Designing an antibody against a Mesorhizobium DUF5615 protein

The target is a DUF5615 domain-containing protein from an unclassified Mesorhizobium, possibly just one domain of it.

Target sequence: MLKLMLDENISPALNKPLWEMQVDTTSTRDRNMLKAGDHEVWKVAQDEDRSVVTINYGDFERLARLTPRHAGLVIIPSGRGRDGQLKLIQSVVESVRAENAVLPSFRGRVFKISEDGTISVEQTPDPQAARVALRVVS

Starting antibody Fv: VH: EVQLQQSGAELVKPGASVKLSCKASGYDITFLIIYWVKQRPGQGPEWIGEIQSKRGTTKFNEKFKSKATLTVDKSSSTAYIQLSSLTSEDSAVYYCSSTPFLRGPGFSGPYWGQGTTLTVSS VL: DVVMTQTPKFLLVSAGDRVTITCKASQSVNDRLAWYQQKPGQSPKLLIYYADRRYTGVPDRFTGSGYGTDFTFTISAVQAEDLAVYFCQQLNSYPSTFGGGTKLEIK

Co-folded model of the target and the binder:
């Protein structure tokens, strides 16, 4: 089940059309977190298994690198209105649903959408898996 | 609240076709993706395929693409699997399942029907 | 297709024993692995998702771990009501595939 946390620069008017696509969406505005730092927003999102959607890199990309198996991060271009933001978010939702519709997921990945709409994906490494393999050898 | 009620056991002869049903209640079926699983005793379950109820679009495990046909009747809130050219290898329990959109923290989890036993016998 | 190899096929244990079941995937499925319990005559019940997350209402004695290809499911102290078949399902790669199952019986 896909769940999103929209950062302050993403229109909260996207909640309803995303709900109609079966995406459980909330925002920092809905949560009275407009003054909250990125680490606090990140913590709430992880606790609720929500992917963060943001325009700006801020600390979210660093937090993702430090959080193995995080709930996902989606970075979209700035300078878009409500409908432009919706189209970009819809495209990334459709991409993960195409992978497996039973349990689609952003987990453990950072999705960056370029100005032309191209989606690039980076898998966040899980260092625990690598350490377990080394300990077995020794 | 969401329930998937499956049709009763079927006994059919080899070479026939059968149509099994899965009725959704407590949730609008047009917002569901219904998937089907075959489970034979002593073997692991097998994912057959799925149907997006709103548009009728399907995806299949290639193993079952020529064996199974998936449909939905929106007016009766019922999904169907039709199995053709039946052999004894098709004898199994068939489950429908879906993960409805439920708002809240965490994963809402799949709902499973109770299963339909199909016996193909000479 | 991703092949899920589940071991053991059968366990006979005493109440209070620790049970360990493994699933090994033929290629990485990241953390997209679920564990199910299926009691006799019932449909499957979800216990664990994303490899190590307990589903709502699942008792603490059920745990999962792993990432990539090697996954472990543990019952820390088996109870009589845990008599069931247990199986994993990978949800990373199309088509989704299941382990062969482990039948757990209690003396």
């Amino acid at each position: 089940m896909l769940k999103l946390m929209l950062d302050e620069n993403i229109s909260p008017a996207l909640n309803k059309p995303l709900w109609e696509m079966q995406v459980d969406t909330t925002s920092t505005r809905d949560r009275n977190m407009l003054k909250a730092g990125d680490h606090e927003v990140w913590k709430v999102a992880q606790d609720e298994d929500r992917s963060v959607v943001t325009i700006n890199y801020g600390d979210f990309e660093r937090l993702a690198r430090l959080t193995p198996r995080h709930a996902g991060l989606v970075i979209i271009p700035s300078g878009r209105g409500r409908d432009g933001q919706l189209k970009l978010i819809q495209s990334v939702v459709e991409s993960v649903r195409a992978e497996n519709a039973v349990l689609p997921s952003f987990r453990g990945r950072v999705f960056k959408i370029s100005e032309d709409g191209t989606i690039s994906v980076e898998q966040t490494p899980d260092p625990q898996a690598a350490r377990v393999a080394l300990r077995v050898v020794s | 609240e969401v329930q998937l009620q499956q049709s009763g056991a079927e006994l059919v002869k080899p070479g026939a076709s059968v149509k099994l049903s899965c009725k959704a209640s407590g949730y609008d079926i047009t917002f569901l993706i219904i998937y089907w699983v075959k489970q034979r005793p002593g073997q692991g379950p097998e994912w057959i395929g799925e149907i997006q109820s709103k548009r009728g679009t399907t995806k299949f495990n290639e193993k079952f693409k020529s064996k199974a046909t998936l449909t939905v009747d929106k007016s009766s809130s019922t999904a169907y699997i039709q199995l053709s050219s039946l052999t004894s290898e098709d004898s199994a329990v068939y489950y429908c399942s879906s993960t409805p959109f439920l708002r809240g923290p965490g994963f809402s989890g799949p709902y499973w029907g109770q299963g339909t036993t199909l016996t193909v016998s000479s | 297709d991703v092949v899920m190899t589940q071991t053991p096929k059968f366990l006979l244990v005493s109440a209070g024993d620790r049970v360990t079941i493994t699933c090994k995937a033929s290629q990485s499925v990241n953390d997209r692995l679920a564990w199910y319990q299926q009691k006799p005559g019932q449909s499957p019940k979800l216990l664990i998702y994303y490899a190590d997350r307990r589903y709502t209402g699942v008792p603490d004695r059920f745990t999962g771990s792993g990432y990539g290809t090697d996954f472990t499911f543990t019952i820390s102290a088996v109870q009589a009501e845990d008599l069931a078949v247990y199986f994993c399902q990978q949800l990373n790669s199309y088509p989704s595939t299941f382990g062969g199952g482990t039948k757990l019986e209690i003396k």

The site includes a target loop bearing hydrophobic V102 and L103, the basic residues R69 and R107, and a patch around K3, W19, Q22 and D24. Antibody residues are marked VH or VL and numbered sequentially along each chain; unmarked residues belong to the target. Every structure and outcome here is computed, and none is measured. The starting antibody is our first lead.

1. Problem: How would VH F101T, G104F and S108D change the interaction with the target? Solution: They are predicted to weaken it greatly. In the current lead's CDR-H3, VH F101 rests against M1, Q22, V23 and D24, the VH G104 backbone hydrogen-bonds to K3 and D24, and VH S108 grazes M1. The variant has no reliable placement. Losing an aromatic ring or crowding the glycine position could be responsible, but the effects cannot be separated. The lead stays.

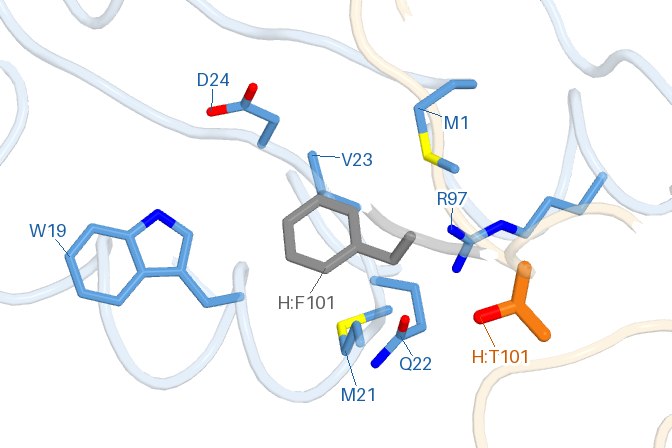
VH F101T overlaid on the earlier pose near M1, Q22, V23 and D24, with the old side chain gray, the new one orange and target residues blue. Only one of the repeated predictions is pictured each time, with dashes for its possible hydrogen bonds; the text counts only contacts that most of the models share.

2. Problem: With VH T99N, VH G104N and VL S96L, would the antibody hold the target more firmly? Solution: No, far less firmly, according to the prediction. VH T99 sits at the edge of M1 and V102, and VL S96 brushes N100, so only VH G104 has substantial contacts to lose. No trustworthy complex emerges. Glycine may allow a backbone shape that asparagine disfavors, though the other edits could also hurt. We keep the lead.

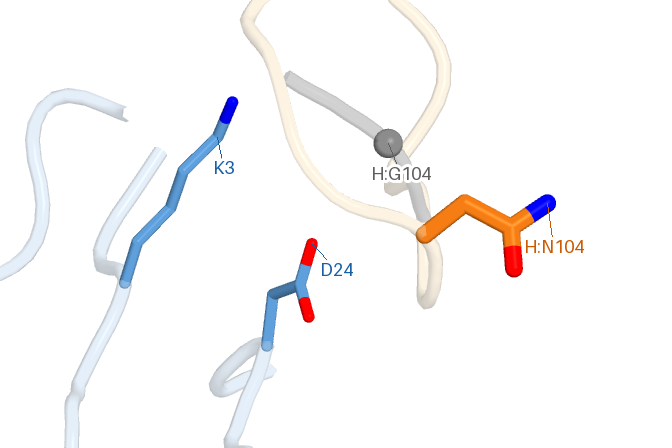
VH G104N beside target K3 and D24.

3. Problem: Will the target be bound less tightly after VL Y94T? Solution: No, it is predicted to be bound more tightly. In this CDR-L3 setting, tyrosine only skims E99 and N100. Threonine nestles against N100 and hydrogen-bonds through both side chain and backbone. Elsewhere, VL L91 gains a backbone hydrogen bond with L103 and VH P105 meets E48, while VH Y35 loses its packing against V102. The small polar residue may help the loops settle together here. This design becomes the current lead.

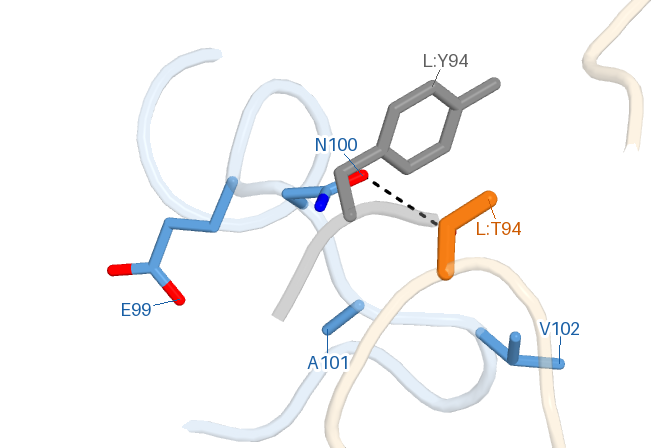
VL Y94T with target E99, N100, A101 and V102.

4. Problem: How would you characterise the impact of VH Q52N, S53P and P100G on the bound state? Solution: The modelled bound state is stabilised. None of the old residues touches the target steadily. Afterwards, VH N52 in CDR-H2 hydrogen-bonds to Q22, while VH P53 and G100 remain without steady contact. Nearby VH K54 gains a salt bridge with E20 and lies against Q22. The shorter amide and altered loop flexibility may improve the fit, but no edit earns individual credit. All three carry forward.

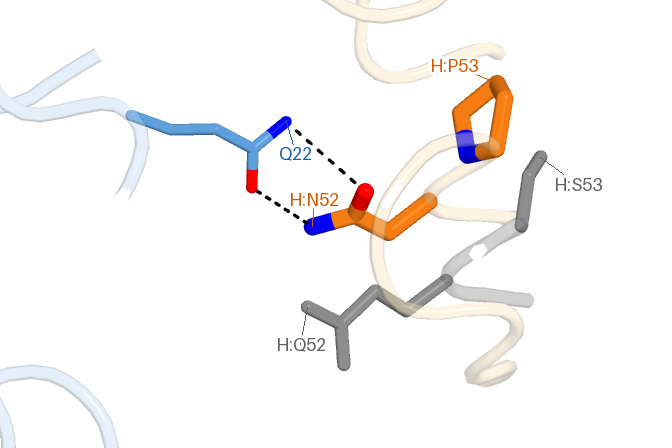
VH Q52N and S53P near target Q22.

5. Problem: How would VL D31E, Y50H and A51I change the interaction? Solution: They would sharply weaken predicted binding. In the current lead, VL D31 forms a salt bridge with R107, VL Y50 lies against L103 and R107, and VL A51 just reaches R69. The variant cannot be placed with confidence. Glutamate preserves the charge, so its extra length, histidine's smaller ring or isoleucine's bulk are plausible causes. The edits are dropped.

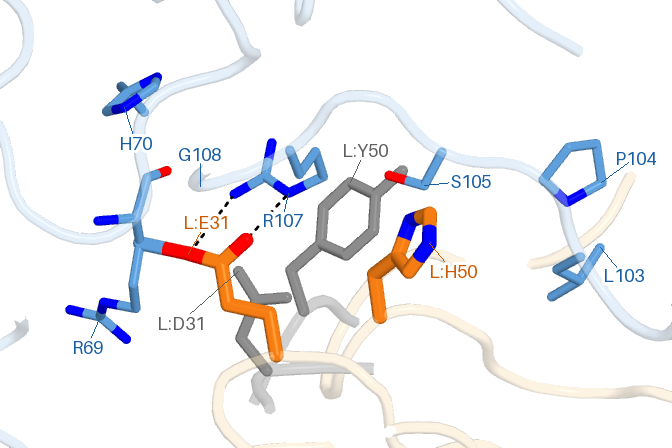
VL Y50H and D31E near target R69, L103, S105 and R107.

6. Problem: Given VH R55M, VL D31S and VL R53G, would the antibody hold on more firmly? Solution: No, its computed hold is much weaker. The edits remove possible repulsion between VH R55 and R97, and between VL R53 and R107. They also remove the salt bridges from VL D31 to R107 and from VL R53 to D49. The new arrangement is uncertain, but the lost attraction may outweigh the relief. The lead stands.

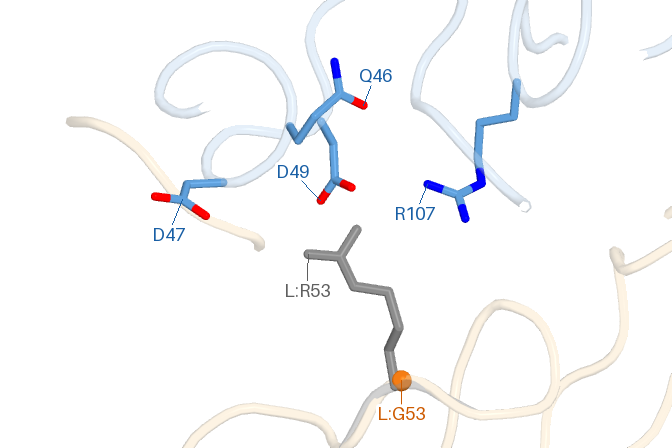
VL R53G overlaid on the earlier pose near target Q46, D47, D49 and R107.

7. Problem: Will the target be bound less tightly after VH F107M, VL S93N and VL T94L? Solution: Yes, less tightly in the prediction. The first two positions make only glancing contacts before and after. VL L94 presses against N100 and V102 but lacks threonine's hydrogen bonds to N100, and VH W47 loses its packing against V102. The new hydrophobic contact may not repay those losses. None of these edits is kept.

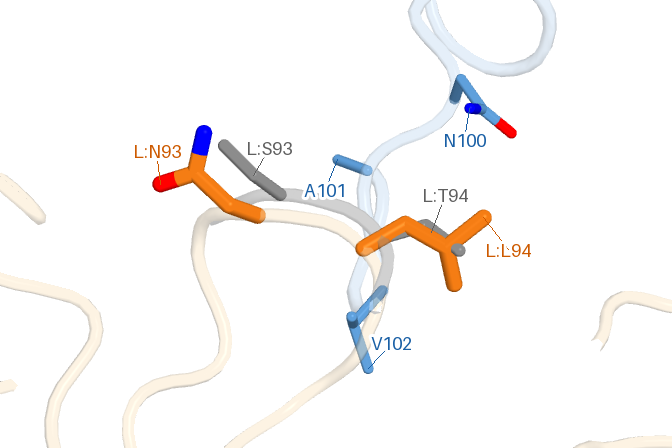
VL T94L and S93N with target N100, A101 and V102.

8. Problem: What does VL D31L alone do to the bound state? Solution: It strongly destabilises the modelled complex. Leucine cannot form the salt bridge that this CDR-L1 aspartate makes with R107, and no dependable binding geometry appears. In this particular sequence, nothing seems to compensate for the lost charge pair. The current lead is unchanged.

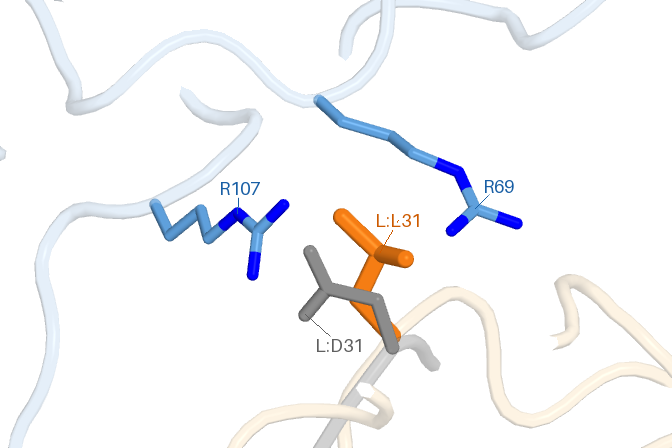
VL D31L near target R69 and R107.

9. Problem: How would VH G104N, VH G106A and VL R32Y change the interaction? Solution: They are expected to weaken it greatly. The VH G104 backbone hydrogen-bonds to K3 and R50, which asparagine merely grazes. VH G106 also bonds to K3, whereas alanine has no steady contact. VL Y32 leans on S105 and R107, removing a positive charge near R109 but surrendering a hydrogen bond to the R107 backbone. Glycine again seems to suit CDR-H3, although its effect is not isolated. The lead stays.

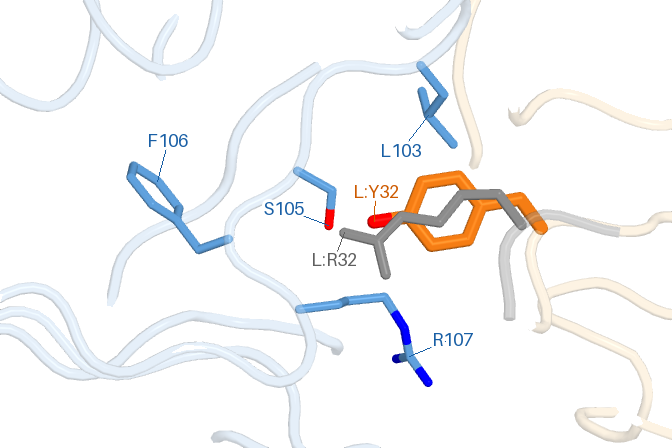
VL R32Y beside target L103, S105, F106 and R107.

10. Problem: With VH P105R, VL N92I and VL S96Y, would the target be held more firmly? Solution: No, the predicted grip is far looser. In the current lead, VH P105 rests on E48, VL S96 sits against V102, and VL N92 skims N100 through V102. The variant's position is unresolved. Arginine might seem a good partner for E48, but losing proline's rigidity or crowding V102 could cost more. These edits are discarded.

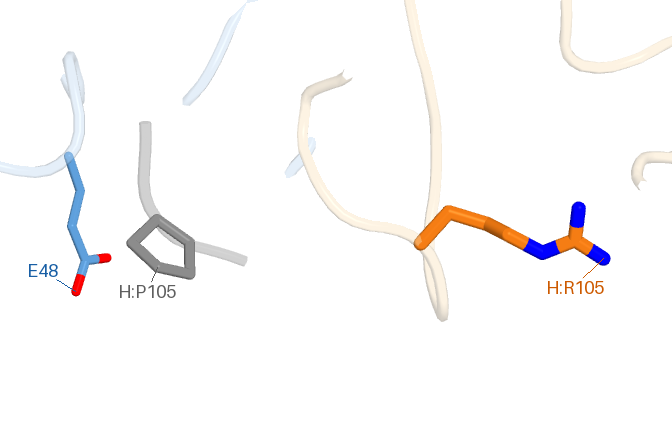
VH P105R overlaid on the earlier pose beside target E48.

11. Problem: Will the target be bound less tightly after VL N30D, D31L and T94Y? Solution: No, predicted binding is tighter. VL L31 trades the R107 salt bridge for packing against R69 and R107, whose long side chains offer nonpolar surface. VL Y94 trades threonine's hydrogen bonds for packing across N100, A101 and V102, and VL R32 gains a hydrogen bond to the L103 backbone. VL position 30 has no steady contact either way, so contacts do not explain its role; aspartate may preserve the loop's negative charge. Leucine hurts alone in design 8, and threonine beats tyrosine in design 3, so context evidently matters. This combination becomes the current lead.

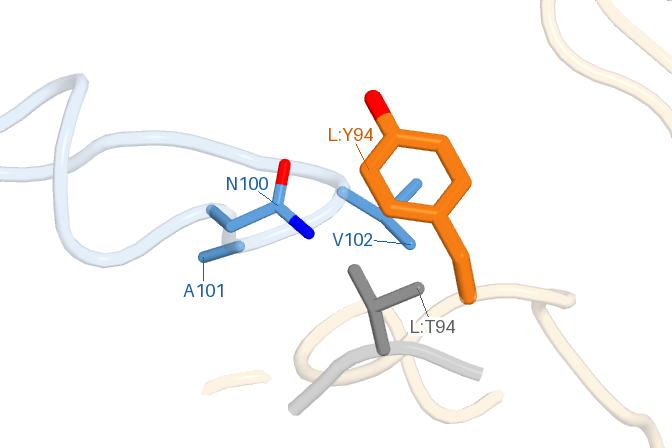
VL T94Y with target N100, A101 and V102.

12. Problem: How would you characterise the impact of VH R55Q, VL Y50R and VL Y94R? Solution: The computed bound state is greatly destabilised. VH R55 only brushes Q22, but VL Y50 covers L103, S105 and R107 and hydrogen-bonds to S105, while VL Y94 covers N100 through V102. No convincing complex results. Replacing both rings probably sacrifices packing and brings positive charge near R107. We keep the lead.

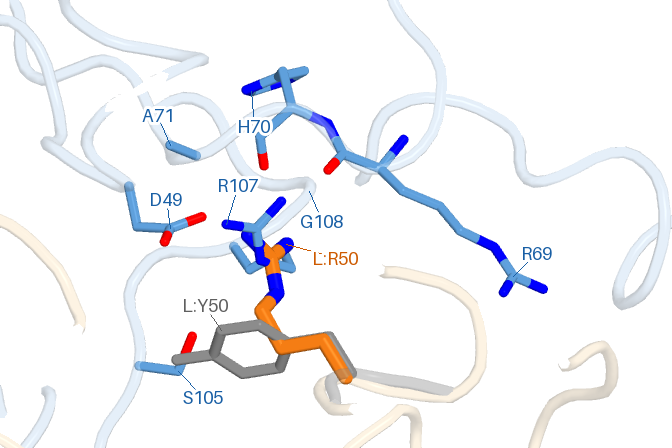
VL Y50R overlaid on the earlier pose near target D49, R69, S105 and R107.

13. Problem: How would VH F101H, VL L31A and VL L91V change the interaction? Solution: They are predicted to weaken it severely. VH F101 now only grazes M1 and D24. VL L31 contacts R69 and R107, and VL L91 holds V102 and L103 through both packing and backbone hydrogen bonds. The new contacts cannot be read reliably, but shortening both leucines may leave gaps, and valine's branching may disturb the backbone pairing. The lead stands.

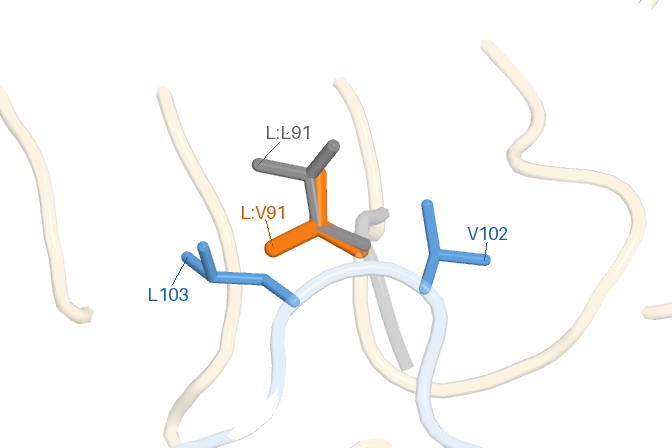
VL L91V overlaid on the earlier pose beside target V102 and L103.

14. Problem: With VH F101V, VL R32K and VL Y94F, would the antibody hold on more firmly? Solution: No, less firmly, as modelled. VH V101 settles against M1, which phenylalanine only brushes. VL K32 keeps the A101 contact and the hydrogen bond to the L103 backbone but loses packing against L103. VL F94 touches the same residues as tyrosine. Losing arginine's broad tip or tyrosine's hydroxyl may matter, but the contacts give no clear explanation. The edits are dropped.

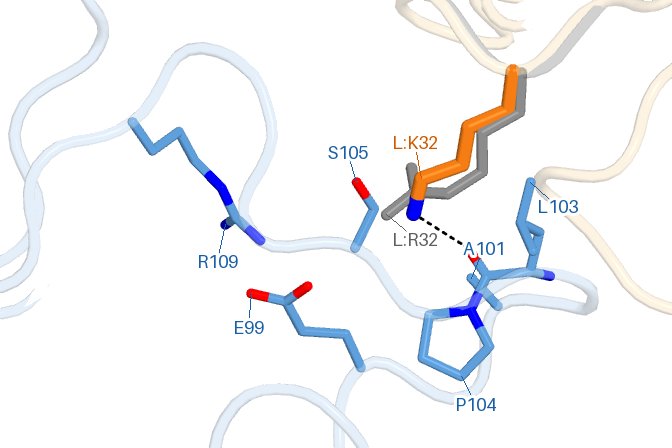
VL R32K near target A101, L103 and R109.

The best overall is design 11, predicted to bind far better than the start. It carries VH Q52N, S53P and P100G with VL N30D and D31L, and VL position 94 is back to tyrosine.

Final antibody Fv: VH: EVQLQQSGAELVKPGASVKLSCKASGYDITFLIIYWVKQRPGQGPEWIGEINPKRGTTKFNEKFKSKATLTVDKSSSTAYIQLSSLTSEDSAVYYCSSTGFLRGPGFSGPYWGQGTTLTVSS VL: DVVMTQTPKFLLVSAGDRVTITCKASQSVDLRLAWYQQKPGQSPKLLIYYADRRYTGVPDRFTGSGYGTDFTFTISAVQAEDLAVYFCQQLNSYPSTFGGGTKLEIK

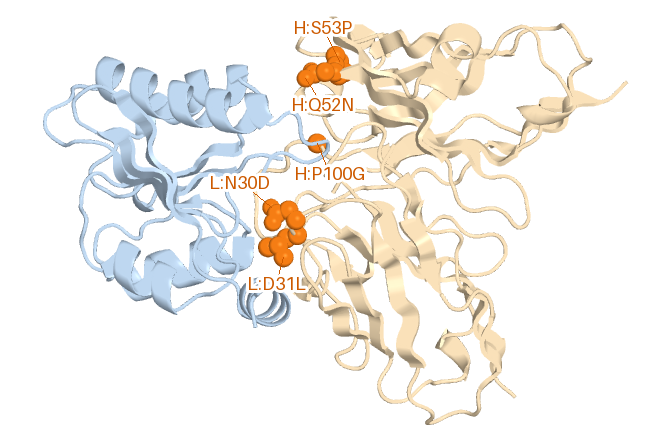
The whole final complex, with the target pale blue, the antibody pale orange and side chains that differ from the start as orange spheres.

What does this target want? The predictions favor close packing along its loop from N100 to R107: leucine at VL 91, tyrosines at VL 50 and 94, and arginine at VL 32, supported by backbone hydrogen bonds from VL L91 and N92. Around this core they favor polar partners, with VH N52 meeting Q22, VH K54 pairing with E20, VL D52 with R69, and VL R53 with D49. VL position 31 accepts aspartate, or leucine when accompanied by VL D30 and Y94.

The predictions disfavor VL D31L alone, as well as combinations that replace VH G104, P105 or G106, swap out VL Y50, or shorten the VL leucines at 31 and 91. Most of that evidence comes from grouped edits, so judge each side chain together with its neighbours.